The binder covered a long, mostly helical surface of its target, a syntaxin N-terminal domain-containing protein from the NPAAA clade. Leucine, isoleucine, valine and alanine side chains formed a nonpolar strip there, accompanied by charged and polar residues. The starting design, a 93-residue minibinder, laid its first helix along this strip. All structures and binding outcomes below were computed predictions, not measurements.

Target sequence: MGALHAEEQFLHGRRKLRQAGKQIRNVIQSAYKIERRAGGLKDILGELPKREASIFRSQVSKLASEAKKEKRSLSKEISKISNYGISV

Starting binder: DDDDEDIDKMLKKLKKKDAKLEFLDEFIDEMKDFLREYKKLTKKIKKLKEDDGEGDEEKKAEIEEKLEKLAKEFQKKAKKIAKKQKKKLSEVD

A script chose the edits, making each candidate from the best design so far, called the incumbent.

## Candidate 1

Bearing D18N+E22R+F74L, the binder was predicted to bind less strongly than the starting design, which remained the incumbent. Binder Asn18 lay against target Val27, as the aspartate had, and position 22 held no steady contact in either form. On the binder's second helix, Leu74 lost the phenylalanine's faint touch on target Gln59. These small differences did not explain the decline.

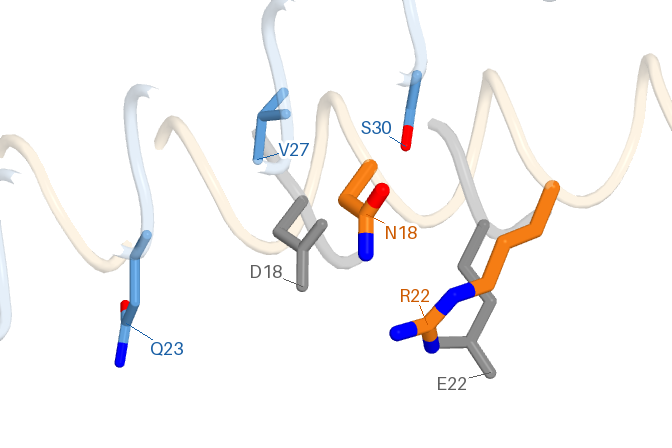
D18N+E22R near target Gln23, Val27 and Ser30, with old side chains gray, new ones orange and target residues blue. Dashes in these pictures mark polar contacts in a single prediction; the text follows the consensus of the predictions, so the two can differ.

## Candidate 2

With K13M+L14A+K32R, the modelled binder appeared to bind more tightly, and it became the incumbent. Binder Lys13 had formed a salt bridge with target Glu77 but sat near the like charge of Lys80; Met13 instead rested against target Leu74 and Glu77. Binder Ala14 only grazed the surface, where leucine had met target Gln23, Ile24 and Glu77, and Arg32 behaved much as lysine had. Trading repulsion for nonpolar contact at position 13 may have helped, though no edit was isolated.

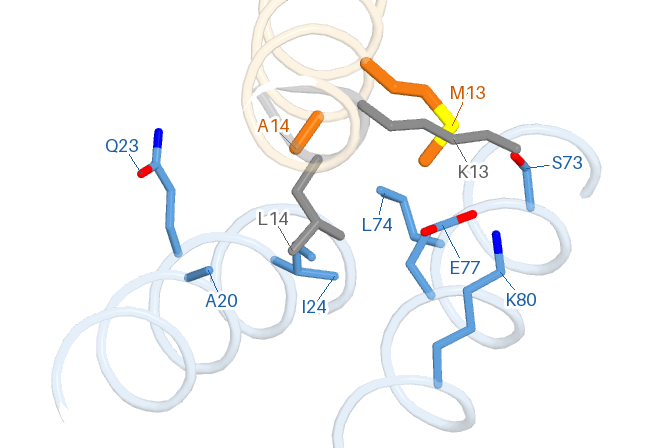
K13M+L14A among target Gln23, Ile24, Leu74, Glu77 and Lys80.

## Candidate 3

D2I was expected to improve binding, and it was carried forward. Asp2, in the binder's opening loop, had no steady partner, whereas Ile2 reached target Leu17 and Tyr84. The branched hydrocarbon plausibly shielded these side chains from water, extending the interface where a carboxylate had little to offer.

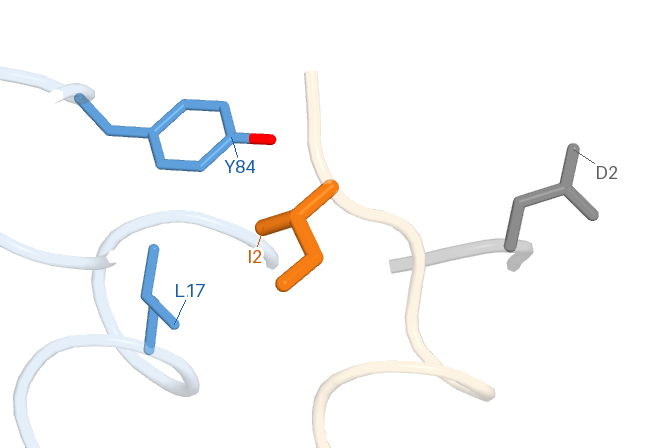
D2I beside target Leu17 and Tyr84, with the old binder laid onto the new pose.

## Candidate 4

When L21F+I28F+R36P+K39I was made, predicted binding went up, and all four edits entered the incumbent. Binder Phe21 kept the leucine's contacts with target Ala31, Ile34, Ala67 and Glu70 and added Val27 and Ser30; the small alanines presumably left room for a ring. Binder Phe28 reached target Ile34, Ala38 and Leu63 as well as Arg37 and Leu41.

Binder Ile39 gave up a salt bridge to target Glu47 but gained contact with Ile44. Binder Pro36 made no steady contact, and proline usually strains a helix, so the overall gain did not show that every edit helped.

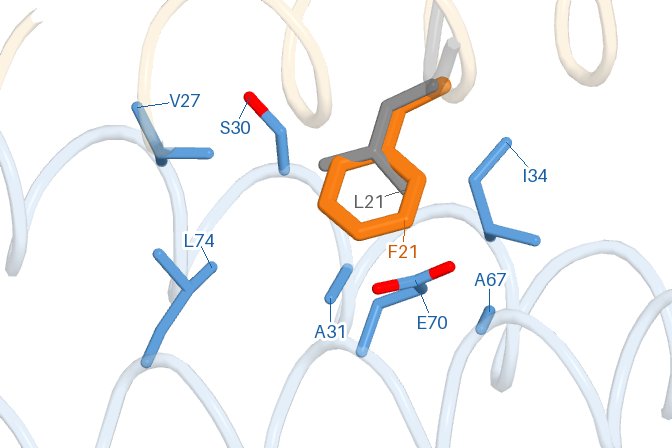
L21F among target Val27, Ser30, Ala31, Ile34, Ala67 and Glu70.

## Candidate 5

Bearing F28L, the binder bound with about the same predicted strength, so the incumbent kept Phe28. Leucine lost target Ala38 but still reached Ile34, Arg37, Leu41 and Leu63. This patch apparently had no need for an aromatic ring.

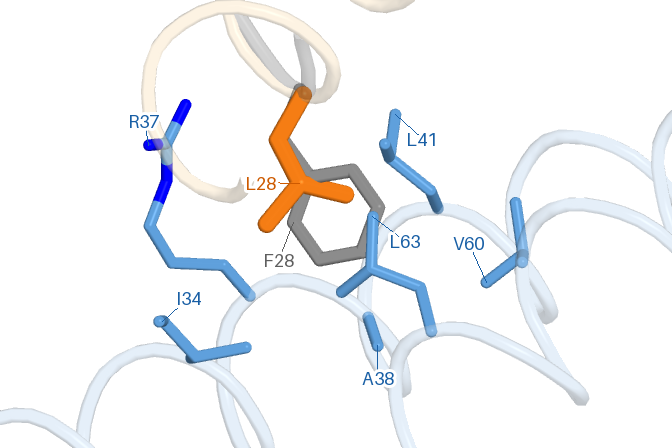
F28L against target Ile34, Arg37, Ala38, Leu41 and Leu63.

## Candidate 6

With L11Y+K17A+F21W+L35E, the modelled binder appeared to bind far less tightly, and the incumbent stood. The candidate could not be placed reliably, so its contacts were unknown. The edits removed the lysine that paired with target Glu70, enlarged two interface side chains, and put a charge where binder Leu35 had met target Ile44 and Leu45. Any of these could have contributed.

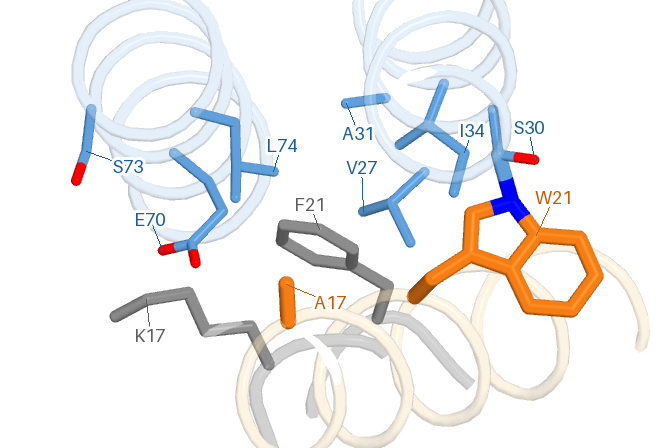
K17A+F21W with target Val27, Ala31, Ile34, Glu70 and Leu74.

## Candidate 7

K17F+M31Y+L35R+F74Y was expected to weaken binding greatly and was discarded. Again no trustworthy arrangement emerged. As in the previous candidate, binder position 17 lost its charge while position 35 acquired one, now positive. Burying either sign among hydrocarbons is costly, but tyrosine might also have crowded the place where binder Met31 had met target Leu41 and Val60.

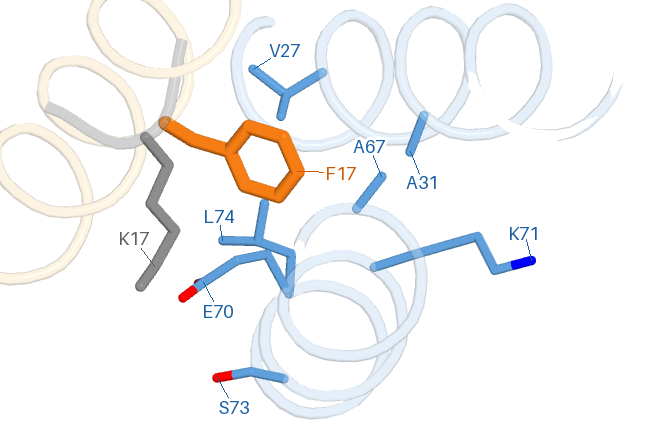
K17F near target Glu70, Ser73 and Leu74.

## Candidate 8

When A14V+F21Q+M31A+R32K was made, computed binding fell steeply, leaving the incumbent in place. Binder Val14 engaged target Gln23 and Ile24, but Gln21 retained only target Ser30 and Ala31 from the ring's broad footprint. Binder Ala31 scarcely reached target Leu41, and Lys32 had no steady partner. Lost nonpolar coverage at binder positions 21 and 31 seemed the likeliest cause.

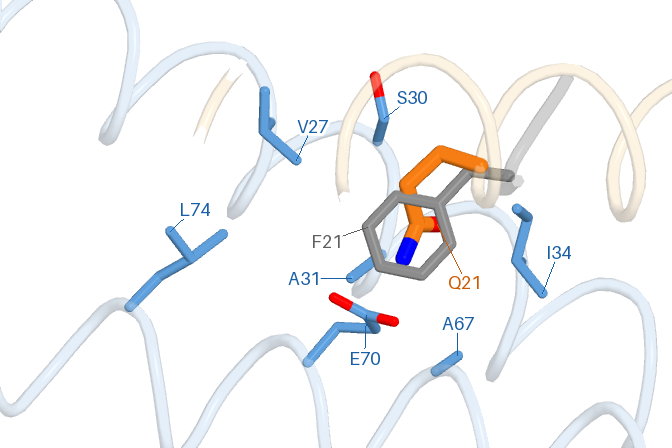
F21Q among target Val27, Ser30, Ala31, Ile34 and Ala67.

## Candidate 9

D18M+M31W+F34E+T42L probably impaired binding severely, according to the prediction, and was not kept. Binder Met18 lost the hydrogen bond to target Ser30. Binder Trp31 left target Leu41 and Val60 for Phe56, with which binder position 34, now glutamate, lost contact. Binder Leu42 met target Leu48, Glu52 and Ala53, where threonine had met Leu48 and Pro49. Disrupted packing was a reasonable explanation, but no single edit could be blamed.

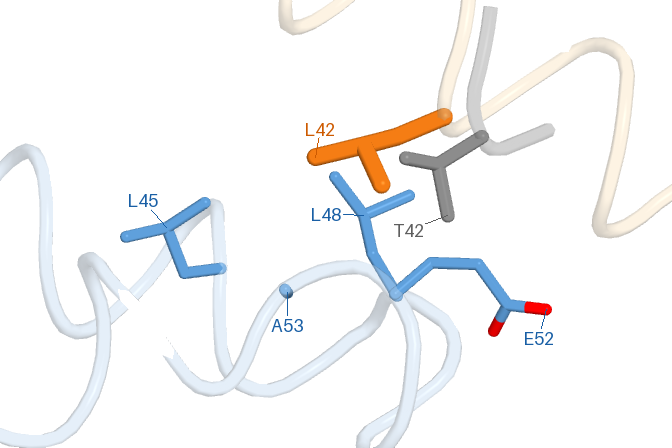
T42L near target Leu48, Glu52 and Ala53, with the old binder laid onto the new pose.

## Candidate 10

Bearing D25L, the binder was predicted to bind with essentially unchanged strength, and Asp25 stayed. The aspartate had formed salt bridges with target Lys33 and Arg37 and touched Ile34; leucine lay against the same residues. Lysine and arginine have long hydrocarbon stems, so packing along them may have compensated for the lost charge pairing.

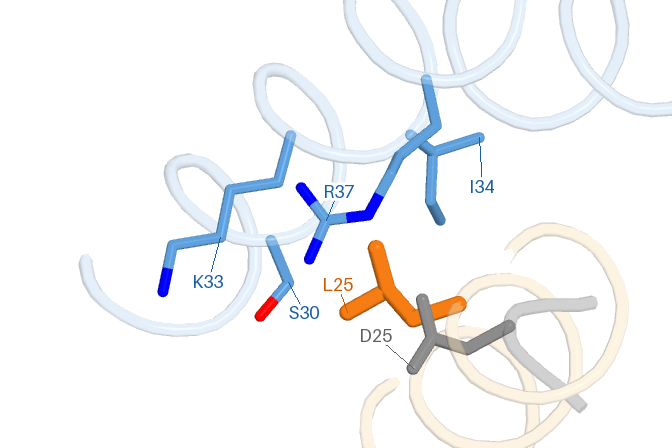
D25L beside target Lys33, Ile34 and Arg37.

## Candidate 11

With L11I+L35M+F74Y, the modelled binder appeared to bind less tightly, and the edits were dropped. Binder Ile11 kept target Ala20 but lost Gln23. Binder Met35 held target Ile44 and Leu45 and added Phe56, which binder Tyr74 also engaged. Elsewhere, binder Ile2 lost target Leu17. These mixed changes offered no clear cause and showed that new contacts need not bring a net gain.

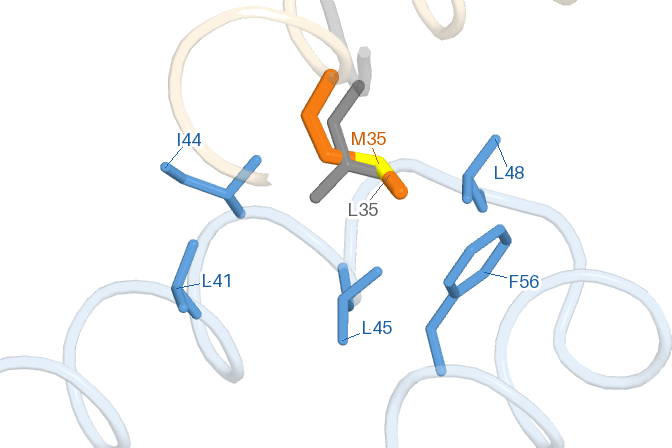
L35M among target Ile44, Leu45 and Phe56.

## Candidate 12

F21A was expected to weaken binding greatly, so Phe21 was retained. Alanine only brushed target Val27, Ser30 and Ile34 and no longer reached Ala31, Ala67 or Glu70. Binder Asp18 also lost its hydrogen bond to target Ser30. Because this edit stood alone, it gave direct support to the idea that the ring anchored the binder by spanning two helical stretches of the target.

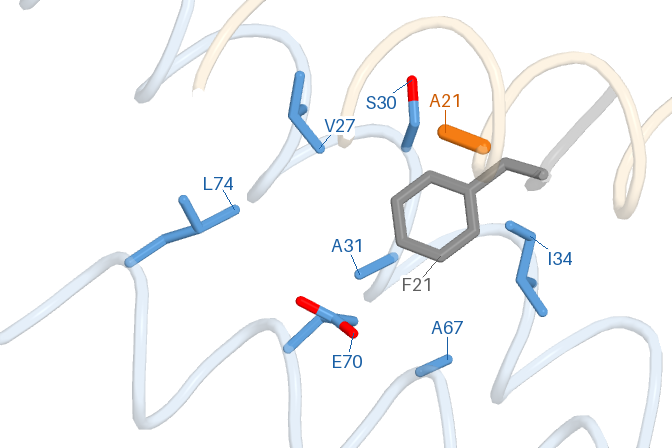
F21A among target Val27, Ser30, Ala31, Ile34, Ala67 and Glu70.

## Candidate 13

When K17N+D25Q+F28M+F34Y was made, predicted binding went down, and the incumbent held. Binder Asn17 lost the salt bridge to target Glu70, while Gln25 had a hydrogen bond to target Arg37 but no charge pairing. Binder Met28 and Tyr34 kept the partners of the phenylalanines they replaced. Since D25L had been tolerated, lost charge at position 25 was an unlikely explanation by itself.

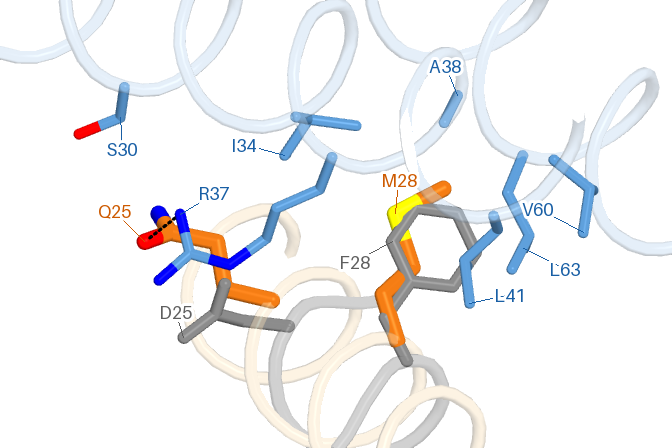
D25Q+F28M against target Ile34, Arg37, Ala38, Leu41 and Leu63.

## Candidate 14

F34Y alone probably impaired binding, as computed, and was not adopted. Both rings lay against target Phe56, although binder contacts elsewhere shifted, including the loss of Thr42's contact with target Leu48. The added hydroxyl may have fitted awkwardly, but the local contacts did not show how. This edit could have accounted for some of the previous candidate's decline.

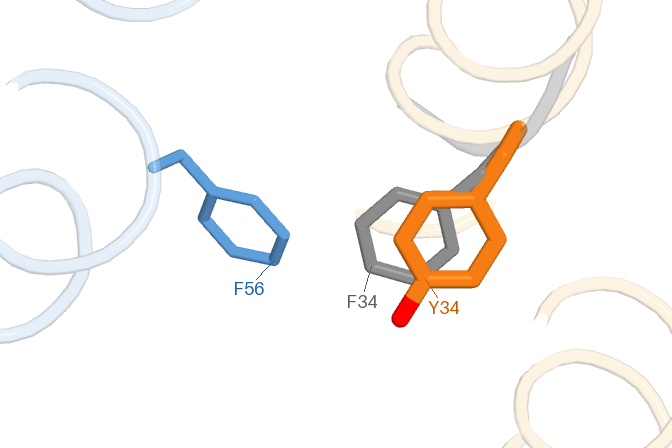
F34Y beside target Phe56.

## Candidate 15

Bearing D25L+F28L+F34H, the binder was predicted to bind about as strongly as the incumbent, which stayed. Both leucines repeated the contacts they had made singly, and binder His34 remained against target Phe56. A smaller, fairly polar ring was thus tolerated in this combination, suggesting that tyrosine's difficulty lay more in length or shape than in polarity alone.

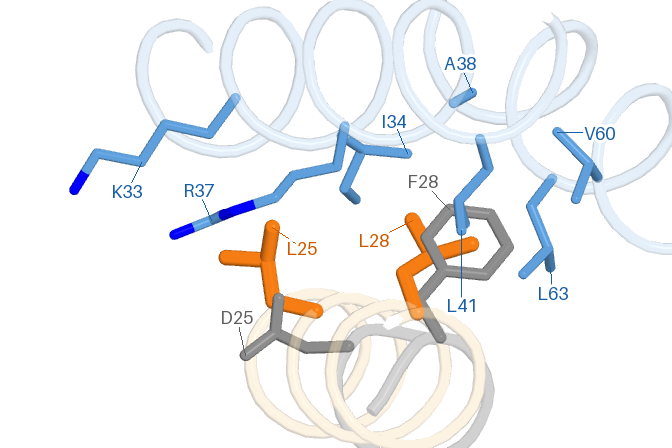
D25L+F28L with target Lys33, Ile34, Arg37, Leu41 and Leu63.

## Candidate 16

With D18Y, the modelled binder appeared to bind far less tightly, and the edit was discarded. Binder Asp18 had touched target Val27 and hydrogen-bonded to Ser30, whereas the variant had no dependable placement. A bulky ring may not have fitted so close to binder Phe21, but there were no reliable contacts to confirm this.

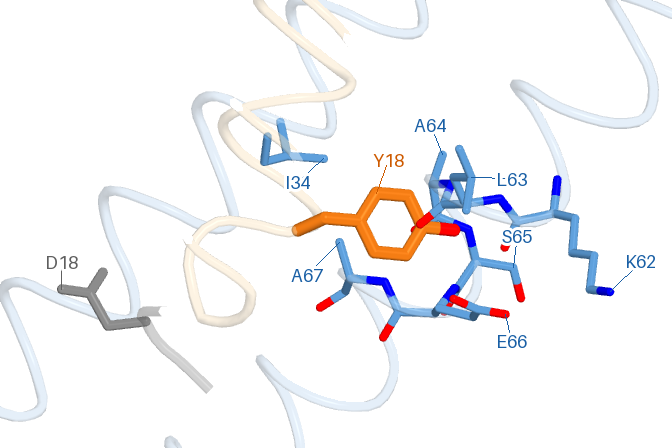
D18Y, with the variant laid onto the earlier design's pose, shown with target Ile34, Leu63, Glu66 and Ala67.

## Candidate 17

D1H+D8N+T42Y was expected to leave binding about as it was, and the incumbent remained. Binder position 1 still only skimmed target Tyr84, and position 8 had no steady partner before or after. Binder Tyr42 kept target Leu48 and Pro49 and added Glu52. These positions near the ends of the interface seemed permissive.

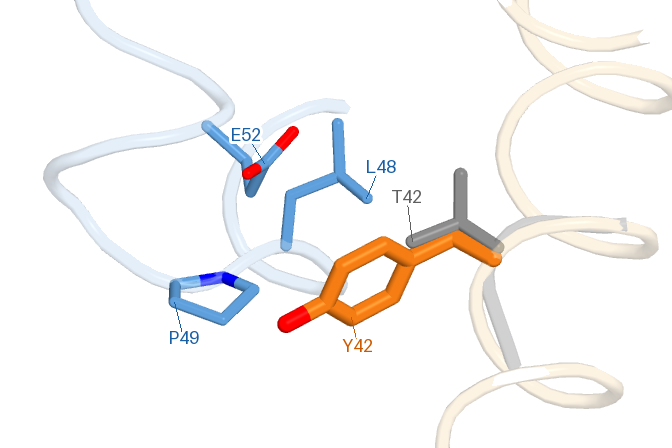
T42Y beside target Leu48, Pro49 and Glu52.

## Candidate 18

When L11F+F28T+R32W+L35R was made, computed binding dropped sharply, and the edits were not kept. Binder Phe11 exchanged target Gln23 for Gln19, and binder Trp32 settled against target Arg37 and Leu41. However, binder Thr28 lost target Ala38, Leu41 and Leu63, while binder Arg35 lost target Leu45. A short polar residue and a charge on the nonpolar strip plausibly outweighed anything the new rings offered.

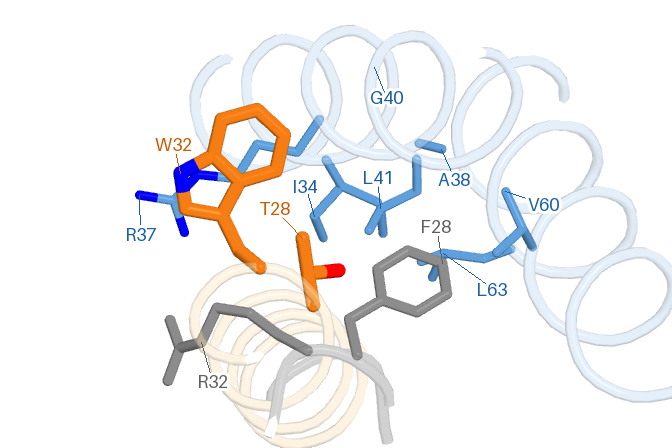
F28T+R32W among target Ile34, Arg37, Ala38, Leu41 and Leu63.

## What the predictions favored

The best design was candidate 4, carrying D2I+K13M+L14A+L21F+I28F+K32R+R36P+K39I. It was predicted to bind far better than the starting design, with a confidently modelled interface.

Final binder: DIDDEDIDKMLKMAKKKDAKFEFLDEFFDEMRDFLPEYIKLTKKIKKLKEDDGEGDEEKKAEIEEKLEKLAKEFQKKAKKIAKKQKKKLSEVD

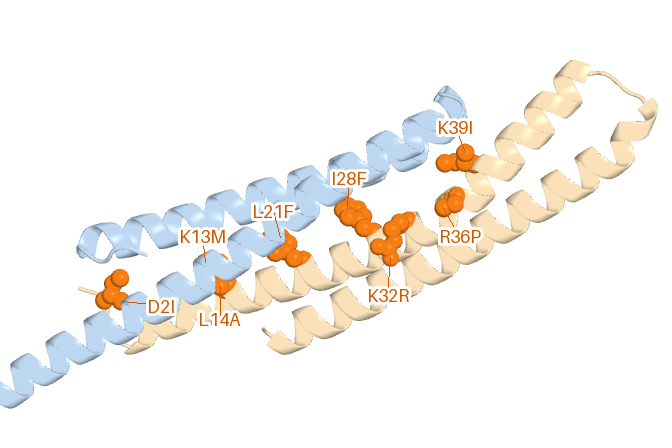
The whole final complex, with the target pale blue, the binder pale orange and side chains that differ from the start as orange spheres.

The predictions favored a long helix with a well-fitted nonpolar face. Single edits gave the clearest evidence, supporting binder Phe21 across target Val27, Ala31, Ile34 and Ala67, a compact binder Asp18 beside target Ser30, and a hydrophobic binder Ile2 against target Leu17 and Tyr84. Binder position 28 accepted phenylalanine or leucine, and position 25 aspartate or leucine. Opposite target Phe56, binder position 34 suited phenylalanine, with histidine tolerated in one combination.

Combined edits gave weaker support for binder Met13 near target Leu74, binder Lys17 paired with target Glu70, and the binder's nonpolar Met31, Leu35 and Ile39 along target Leu41, Ile44, Leu45 and Leu48.

The predictions argued against alanine at binder position 21 and tyrosine at 18 or 34. Less directly, they favored avoiding charges at 34 and 35, small or polar side chains at 21 and 28, and either alanine or a bulky ring in place of Met31.